The target is a bacterial transcriptional regulator of the Crp/Fnr family, with this sequence: MPDGKRLRSLFHSLSESRQQALLDFAEFLAGKESADRAVAPPAEPLPIPRPAQENVVKAIQRLMQTYPMLDRNRIFHEASGQMTRHLVHGVAAAEAIDELERIFARQYQQHLESLTKDIEAS

The starting design is a 65-residue minibinder with three helices: SRPERELAAFVTNFEATVEALKADAKGNEALQRQYQRDLDEVKRVAYEKGSLQAARRALFDAMQQ

Co-folded model of the target and the binder:
């Protein structure tokens, strides 16, 4: 039986770059399992309205639901700075959420561009 | 030191965020317990690693549930 506790312990013992490599491989395998189960993620963002009041944690969860086609590891790399700005440096939640919205929208445009490149690649 | 202060601020402010999430989830005990488990995991990682980077990763992993 695979042991999630052991996997978590090994992950936290690794350098950040090796943690990223492990996550990339795990995402690759999870992608193959999802393809095997046969329901593709939506191609377009889901129309989930932004609440009038929202904390940064809820905003990230909502944006992940809005953009299920996006790579979680790329999201982490660009979004984690906003978590630090808010939680450590006192940036207002609304300001951090505004930037998170831009980050996810940019990631979606890059995703579309990568699909075009895959079509054009020989 | 500044790294230690930043880690402490991160944990303290995440804890406050979790308490707000639990208050918003009033009446949903399963969700409140999940938020508490997420907080406990982030605090555990912060304590064991002593690293803001590790604590940020733990927080992000928790948010994916």
């Amino acid at each position: 039986m695979p042991d999630g506790k052991r996997l978590r312990s090994l992950f936290h013992s690794l350098s950040e770059s090796r943690q990223q490599a492990l996550l990339d491989f795990a995402e690759f395998l999870a992608g193959k399992e999802s393809a095997d189960r046969a329901v593709a993620p939506p191609a377009e963002p889901l129309p989930i309205p932004r609440p009038a009041q929202e904390n940064v944690v809820k905003a990230i969860q909502r944006l992940m639901q809005t953009y299920p086609m996006l790579d979680r590891n790329r999201i982490f790399h660009e979004a984690s700075g906003q978590m630090t700005r808010h939680l450590v440096h006192g940036v207002a939640a609304a300001e951090a959420i505004d930037e998170l919205e831009r980050i996810f929208a940019r990631q979606y445009q890059q995703h579309l561009e990568s699909l075009t490149k895959d079509i054009e690649a020989s | 030191s500044r790294p230690e202060r930043e880690l402490a601020a991160f944990v303290t402010n995440f804890e406050a965020t979790v308490e707000a999430l639990k208050a918003d989830a009033k009446g949903n005990e399963a969700l409140q317990r999940q938020y508490q488990r997420d907080l406990d995991e982030v605090k555990r990682v912060a304590y064991e690693k002593g690293s803001l980077q590790a604590a940020r990763r733990a927080l992000f992993d928790a948010m994916q549930q």

The site is mostly helical. The target offers nonpolar side chains, including Val57, Ile60, Met64, Ile75, Phe76, Met83, Leu87 and Val88, alongside polar ones such as Gln61, Arg72 and Thr84. The binder meets them mainly with its first and third helices. All structures and outcomes here are computational predictions, untested by experiment. Each design makes one substitution in the binder and is compared with the reference, meaning the best design so far, which at first is the starting design.

What happens on changing phenylalanine 60 to methionine? In the binder's third helix, Phe60 rests against target Met64, Ile75 and Phe76.

Result: Predicted affinity falls sharply, and the binder can no longer be placed reliably on the target. Methionine is also nonpolar, so the likely problem is shape: a thin, flexible chain replaces a broad, rigid ring.

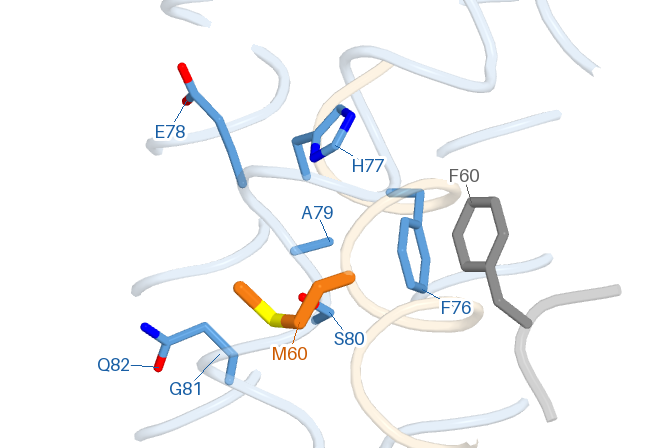
Phenylalanine 60 to methionine, overlaid on the reference pose, with the old side chain gray, the new one orange and target residues, including Phe76, Ala79 and Ser80, blue. Dashes in these pictures mark polar contacts in a single prediction; the discussion ignores those that don't recur across predictions.

Leu21, in the binder's first helix, lies against target Val57 and Lys58. How does changing leucine 21 to tyrosine turn out?

Result: The predicted loss is large, and no dependable binding arrangement emerges. The longer, stiffer tyrosine may not fit where leucine meets the target's valine.

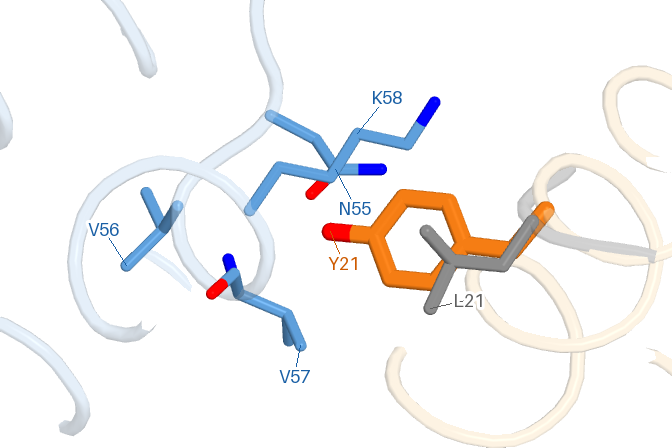
Leucine 21 to tyrosine, overlaid on the reference pose beside target Val57 and Lys58.

In the binder's third helix, Met63 touches target Val57 and Ile60, and its backbone hydrogen-bonds to target Gln61. What follows from changing methionine 63 to aspartate?

Result: The substitution is computed to be strongly unfavorable, leaving the binder's placement uncertain. Aspartate probably gives up nonpolar packing and brings a charge to a surface that cannot replace the water around it.

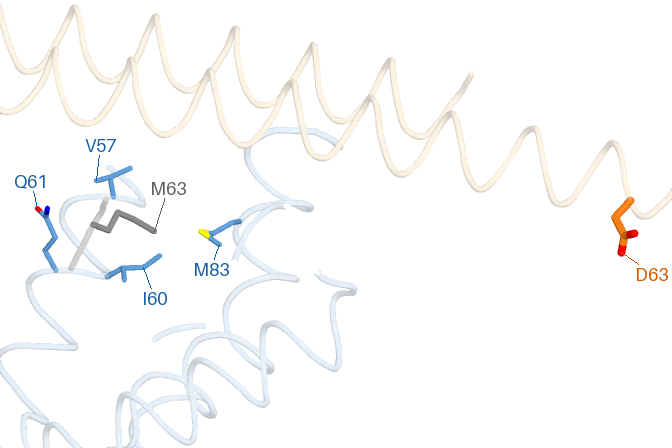
Methionine 63 to aspartate, overlaid on the reference pose with target Val57, Ile60, Gln61 and Met83.

What is the effect of changing aspartate 24 to asparagine? This residue of the binder's first helix only grazes target Lys58.

Result: Predicted affinity falls steeply, with no trustworthy model of the complex. Asparagine has a similar shape but no charge, so an attraction to the lysine may be lost, although so light a contact hardly explains the size of the effect.

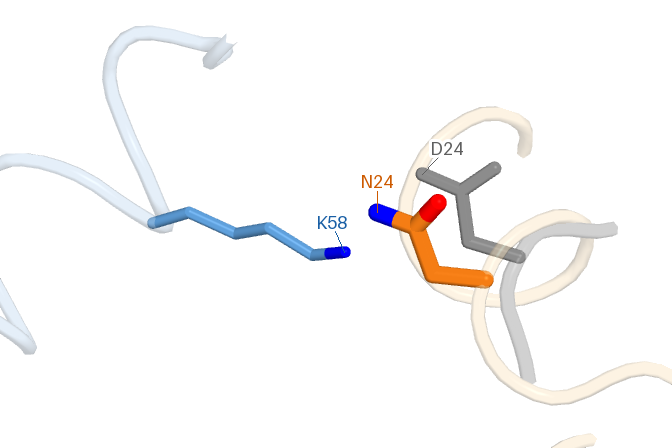
Aspartate 24 to asparagine, overlaid on the reference pose near target Lys58.

Glu41, in the binder's second helix, makes marginal contact with target His12. How does the design respond to changing glutamate 41 to tyrosine?

Result: Predicted affinity is about the same, and the reference stays. The tyrosine finds no lasting partner, and binder Gln64 loses its hydrogen bond to target Arg72. Position 41 seems to contribute little with either side chain.

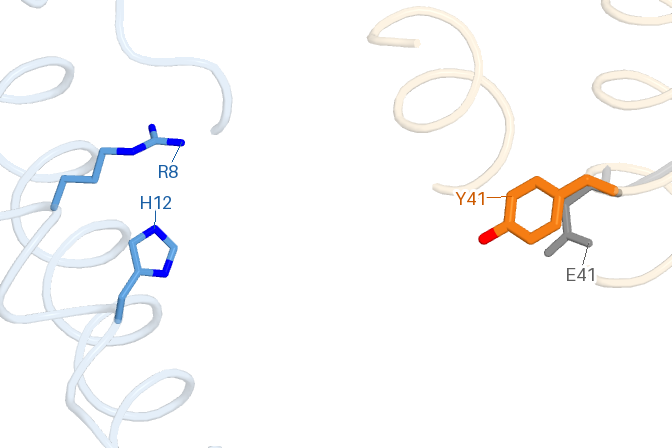
Glutamate 41 to tyrosine, with target Arg8 and His12.

Also in the second helix, binder Arg44 has no consistent contact with the target. What comes of changing arginine 44 to glutamine?

Result: There is a large predicted loss, and the binder has no well-defined position. The substitution removes a positive charge, but the contacts do not explain the outcome.

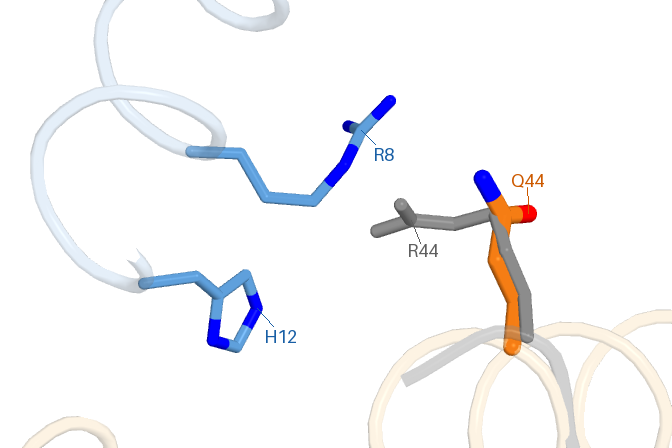
Arginine 44 to glutamine, overlaid on the reference pose near target Arg8 and His12.

Arg57, in the binder's third helix, leans on target Phe76. What does changing arginine 57 to isoleucine do?

Result: Predicted affinity falls a long way, and the complex cannot be modelled with confidence. Arginine can lay its long chain and flat, charged tip against an aromatic ring, and the short, branched isoleucine probably cannot reproduce that contact.

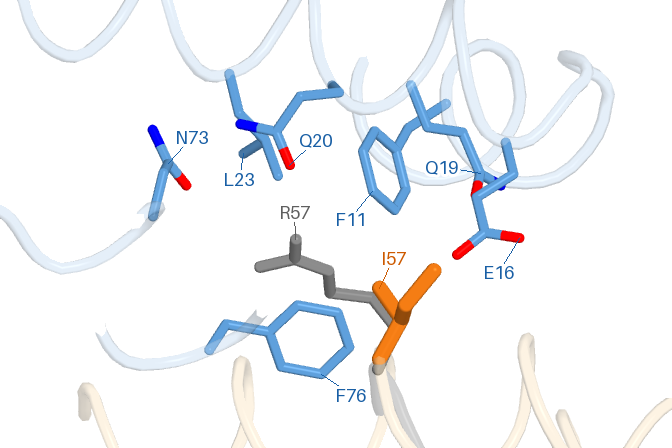
Arginine 57 to isoleucine, overlaid on the reference pose with target residues including Asn73 and Phe76.

How does changing phenylalanine 60 to isoleucine fare, at the point where the binder's ring meets target Met64, Ile75 and Phe76?

Result: It is computed to be highly unfavorable, and no reliable bound structure results. As with methionine, nonpolar character alone appears insufficient without the reach and flat face of a ring.

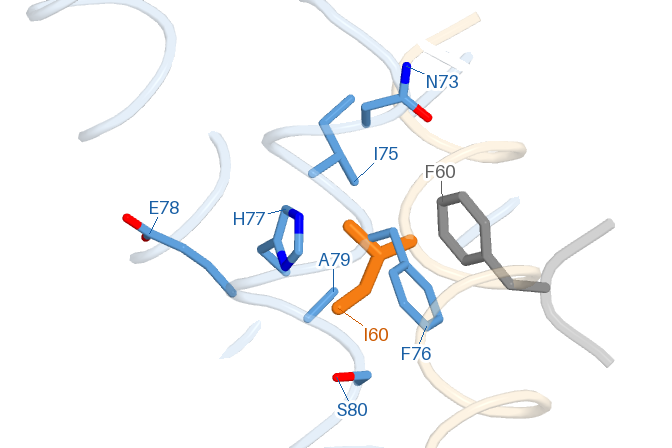
Phenylalanine 60 to isoleucine, overlaid on the reference pose by target Ile75, Phe76 and Ala79.

Against the same three target residues, what happens on changing phenylalanine 60 to lysine?

Result: The predicted loss is again large, with the binder's position unresolved. Lysine removes the ring and would probably put a charge in nonpolar surroundings. The starting design is still the reference.

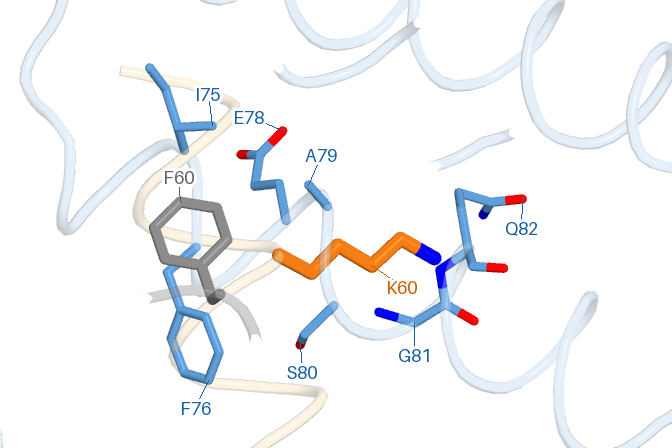
Phenylalanine 60 to lysine, overlaid on the reference pose by target Ile75, Phe76 and Ala79.

What about changing phenylalanine 60 to tryptophan, again replacing the ring that touches target Met64, Ile75 and Phe76?

Result: Predicted affinity rises, and this design becomes the reference. Binder Trp60 keeps all three partners and also reaches target Ile60, Arg72 and Ala79. Its double ring likely fills the space more completely, which fits the predicted losses with every nonaromatic replacement.

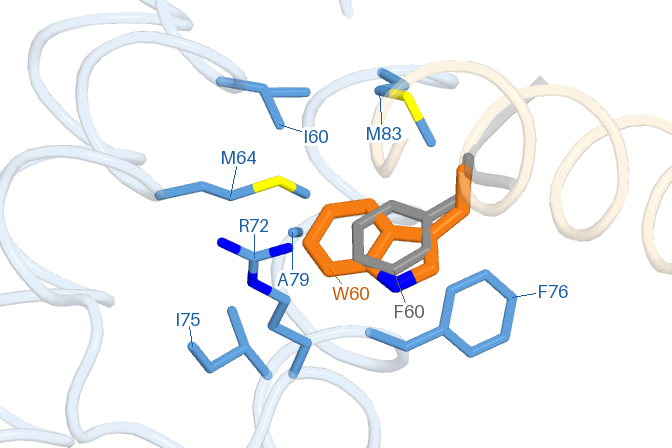
Phenylalanine 60 to tryptophan, among target Ile60, Met64, Arg72, Ile75, Phe76, Ala79 and Met83.

Phe14, in the binder's first helix, just brushes target Val57 and Leu87. What is the effect of changing phenylalanine 14 to tryptophan?

Result: This is a predicted loss, so it is not kept. The new ring touches the same residues just as lightly, while binder Thr17 loses contact with target Asn55, and binder Trp60 and Gln64 both part from target Arg72. The extra bulk may shift how the binder sits.

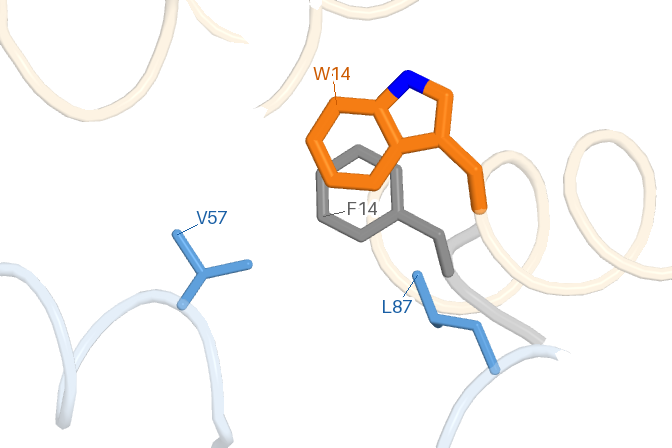
Phenylalanine 14 to tryptophan, with target Val57 and Leu87.

Starting from the same light contacts with target Val57 and Leu87, how does changing phenylalanine 14 to leucine turn out?

Result: The substitution is computed to be favorable, and Leu14 joins Trp60 in the reference. Its own target contacts stay faint, but binder Arg56 gains a hydrogen bond to the backbone of target Ser80. Taken with the tryptophan result, this suggests that less bulk here lets the binder settle more comfortably.

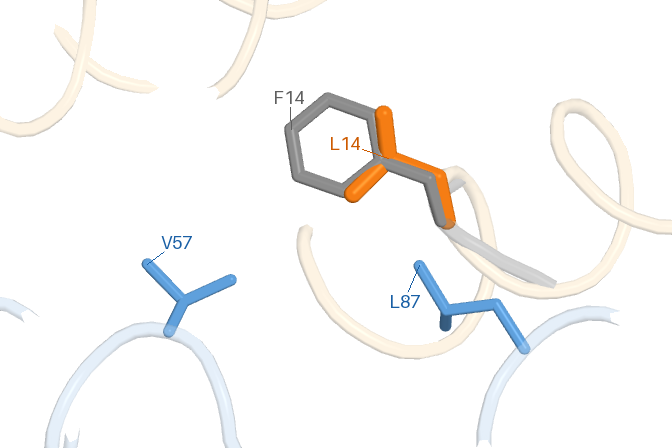
Phenylalanine 14 to leucine near target Val57 and Leu87, with the earlier binder overlaid on the new pose.

In the binder's third helix, Arg56 lies against target Phe76, Ser80 and Met83, and hydrogen-bonds to the target's Thr84 and Ser80 backbone. What follows from changing arginine 56 to leucine?

Result: There is a predicted gain, and Leu56 is carried forward. Leucine keeps the three packing partners but neither hydrogen bond, and binder Phe10 loses contact with target Val88. It probably covers this largely nonpolar patch without the cost of partly burying a charge, a cost the hydrogen bonds may not repay.

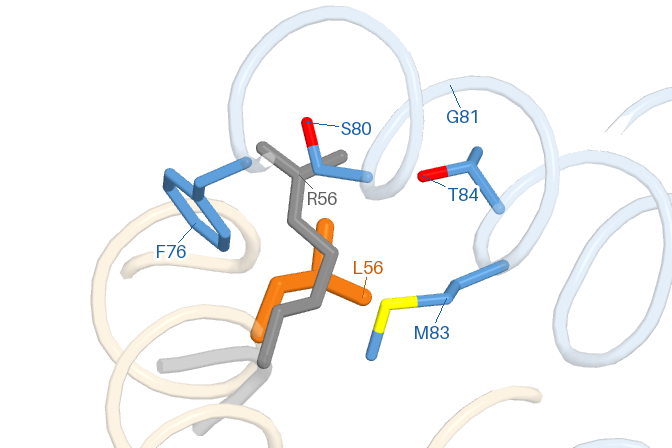
Arginine 56 to leucine, with target Phe76, Ser80, Met83 and Thr84.

Binder Trp60 now contacts target Ile60, Met64, Arg72, Ile75, Phe76, Ala79 and Met83. What does changing tryptophan 60 to isoleucine do?

Result: Predicted affinity falls sharply, and no convincing complex is modelled. Isoleucine is presumably too small to span this surface, and the binder's new leucines do not make up for the missing ring.

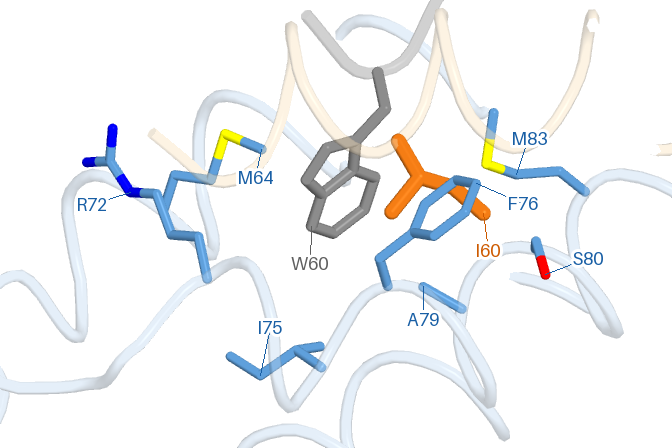
Tryptophan 60 to isoleucine, overlaid on the reference pose with target residues including Met64, Phe76 and Met83.

Near the end of the binder's third helix, Gln64 touches target Met64 and Arg72. What comes of changing glutamine 64 to phenylalanine?

Result: Predicted affinity holds roughly level, so the reference keeps glutamine. The ring lies against target Val57, Ile60 and Gln61, and the residue's backbone hydrogen-bonds to target Arg72. Meanwhile, binder Trp60 loses contact with target Arg72, and binder Met63 loses both its contact with target Ile60 and its backbone hydrogen bond to target Gln61. The new and lost interactions seem to cancel.

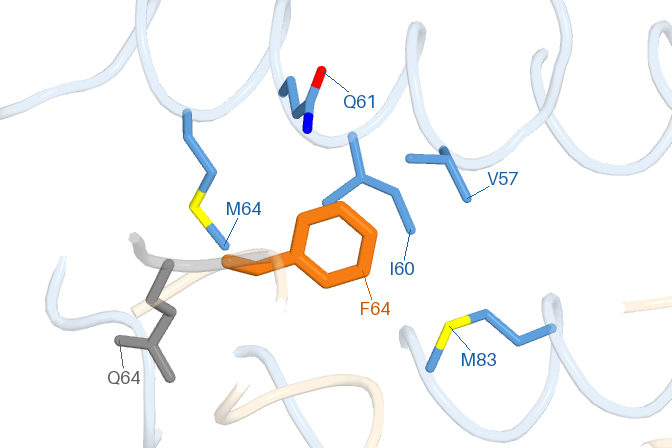
Glutamine 64 to phenylalanine near target Val57, Ile60, Gln61 and Met64, with the earlier binder overlaid on the new pose.

In the current reference, binder Arg44 skims target Ser9 and His12. How does changing arginine 44 to phenylalanine fare?

Result: Predicted affinity is essentially unchanged, and arginine stays. The ring makes no persistent contact with the target. A positive charge thus appears dispensable here, and the large predicted loss with glutamine, in an earlier reference, remains unexplained.

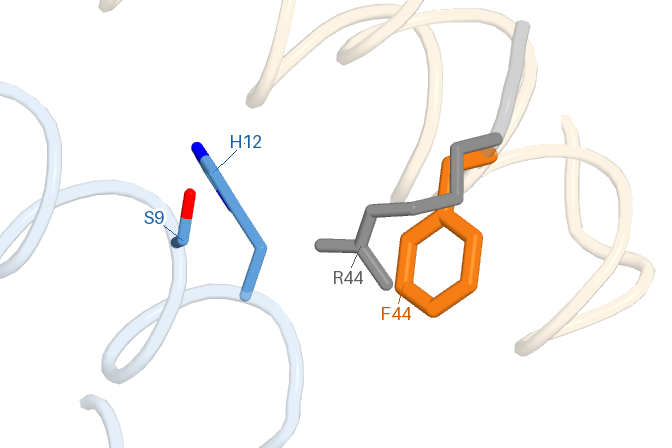
Arginine 44 to phenylalanine, with target Ser9 and His12.

Binder Leu56 sits against target Phe76, Ser80 and Met83. What happens on changing leucine 56 to glycine?

Result: The substitution is computed to be unfavorable, and leucine is retained. Glycine scarcely reaches target Phe76 and Met83. Binder Met63 also loses contact with target Met83, although binder Phe10 regains target Val88. Removing the side chain likely leaves a gap, and glycine's flexibility may weaken the helix.

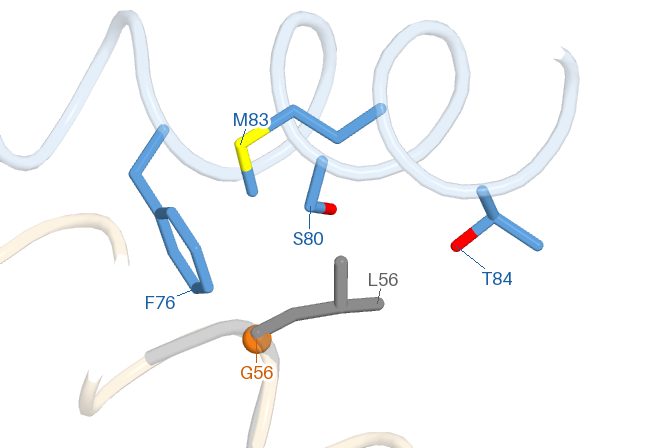
Leucine 56 to glycine, with target Phe76, Ser80, Met83 and Thr84.

Ala9, in the binder's first helix, has only glancing contact with target Leu87 and Val88. What is the effect of changing alanine 9 to tyrosine?

Result: There is no clear predicted gain or loss, and the reference stands. The tyrosine rests on target Val88, but this contact, probably at the edge of the site, seems to add little.

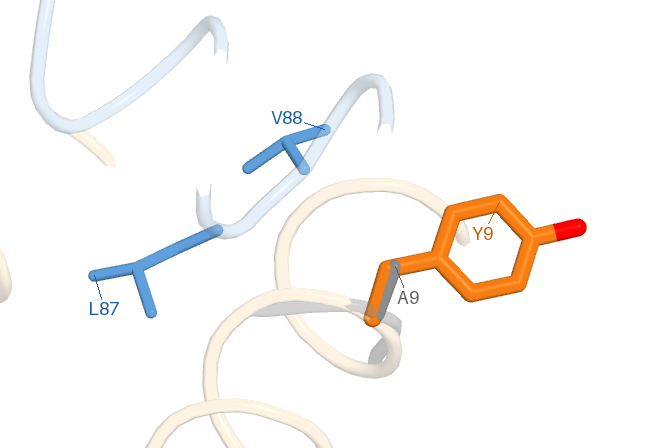
Alanine 9 to tyrosine, with target Leu87 and Val88.

The best design overall combines phenylalanine 60 to tryptophan, phenylalanine 14 to leucine and arginine 56 to leucine. Its predicted affinity is far above that of the starting design, and its interface is modelled with confidence.

Its sequence is: SRPERELAAFVTNLEATVEALKADAKGNEALQRQYQRDLDEVKRVAYEKGSLQAALRALWDAMQQ

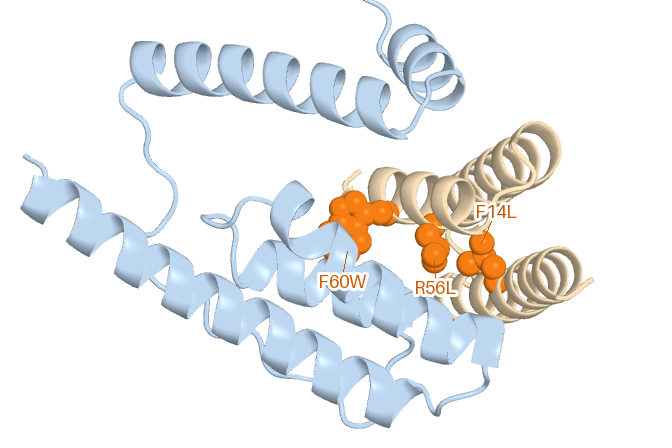
The whole final complex, with the target pale blue, the binder pale orange and the substituted side chains Leu14, Leu56 and Trp60 as orange spheres.

Against this target, the predictions favor a binder whose third helix carries a large aromatic side chain at position 60. Tryptophan is the best of those tried, spanning the surface around target Met64, Ile75 and Phe76. Beside it, they favor leucine at binder position 56, methionine at 63 and arginine at 57, which in the final model lies on target Phe76 and hydrogen-bonds to target Asn73. On the first helix, they favor leucine over aromatic rings at positions 14 and 21, and aspartate over asparagine at 24. Binder Glu6, Phe10 and Asn13 cover the patch at target Leu87 and Val88, though no substitution tests them.

The predictions argue against nonaromatic residues at binder position 60, a negative charge at 63, isoleucine at 57 and glycine at 56. Glutamine at 44 is also disfavored, for unclear reasons, and the aromatic rings tried at binder positions 9, 41, 44 and 64 bring no predicted gain.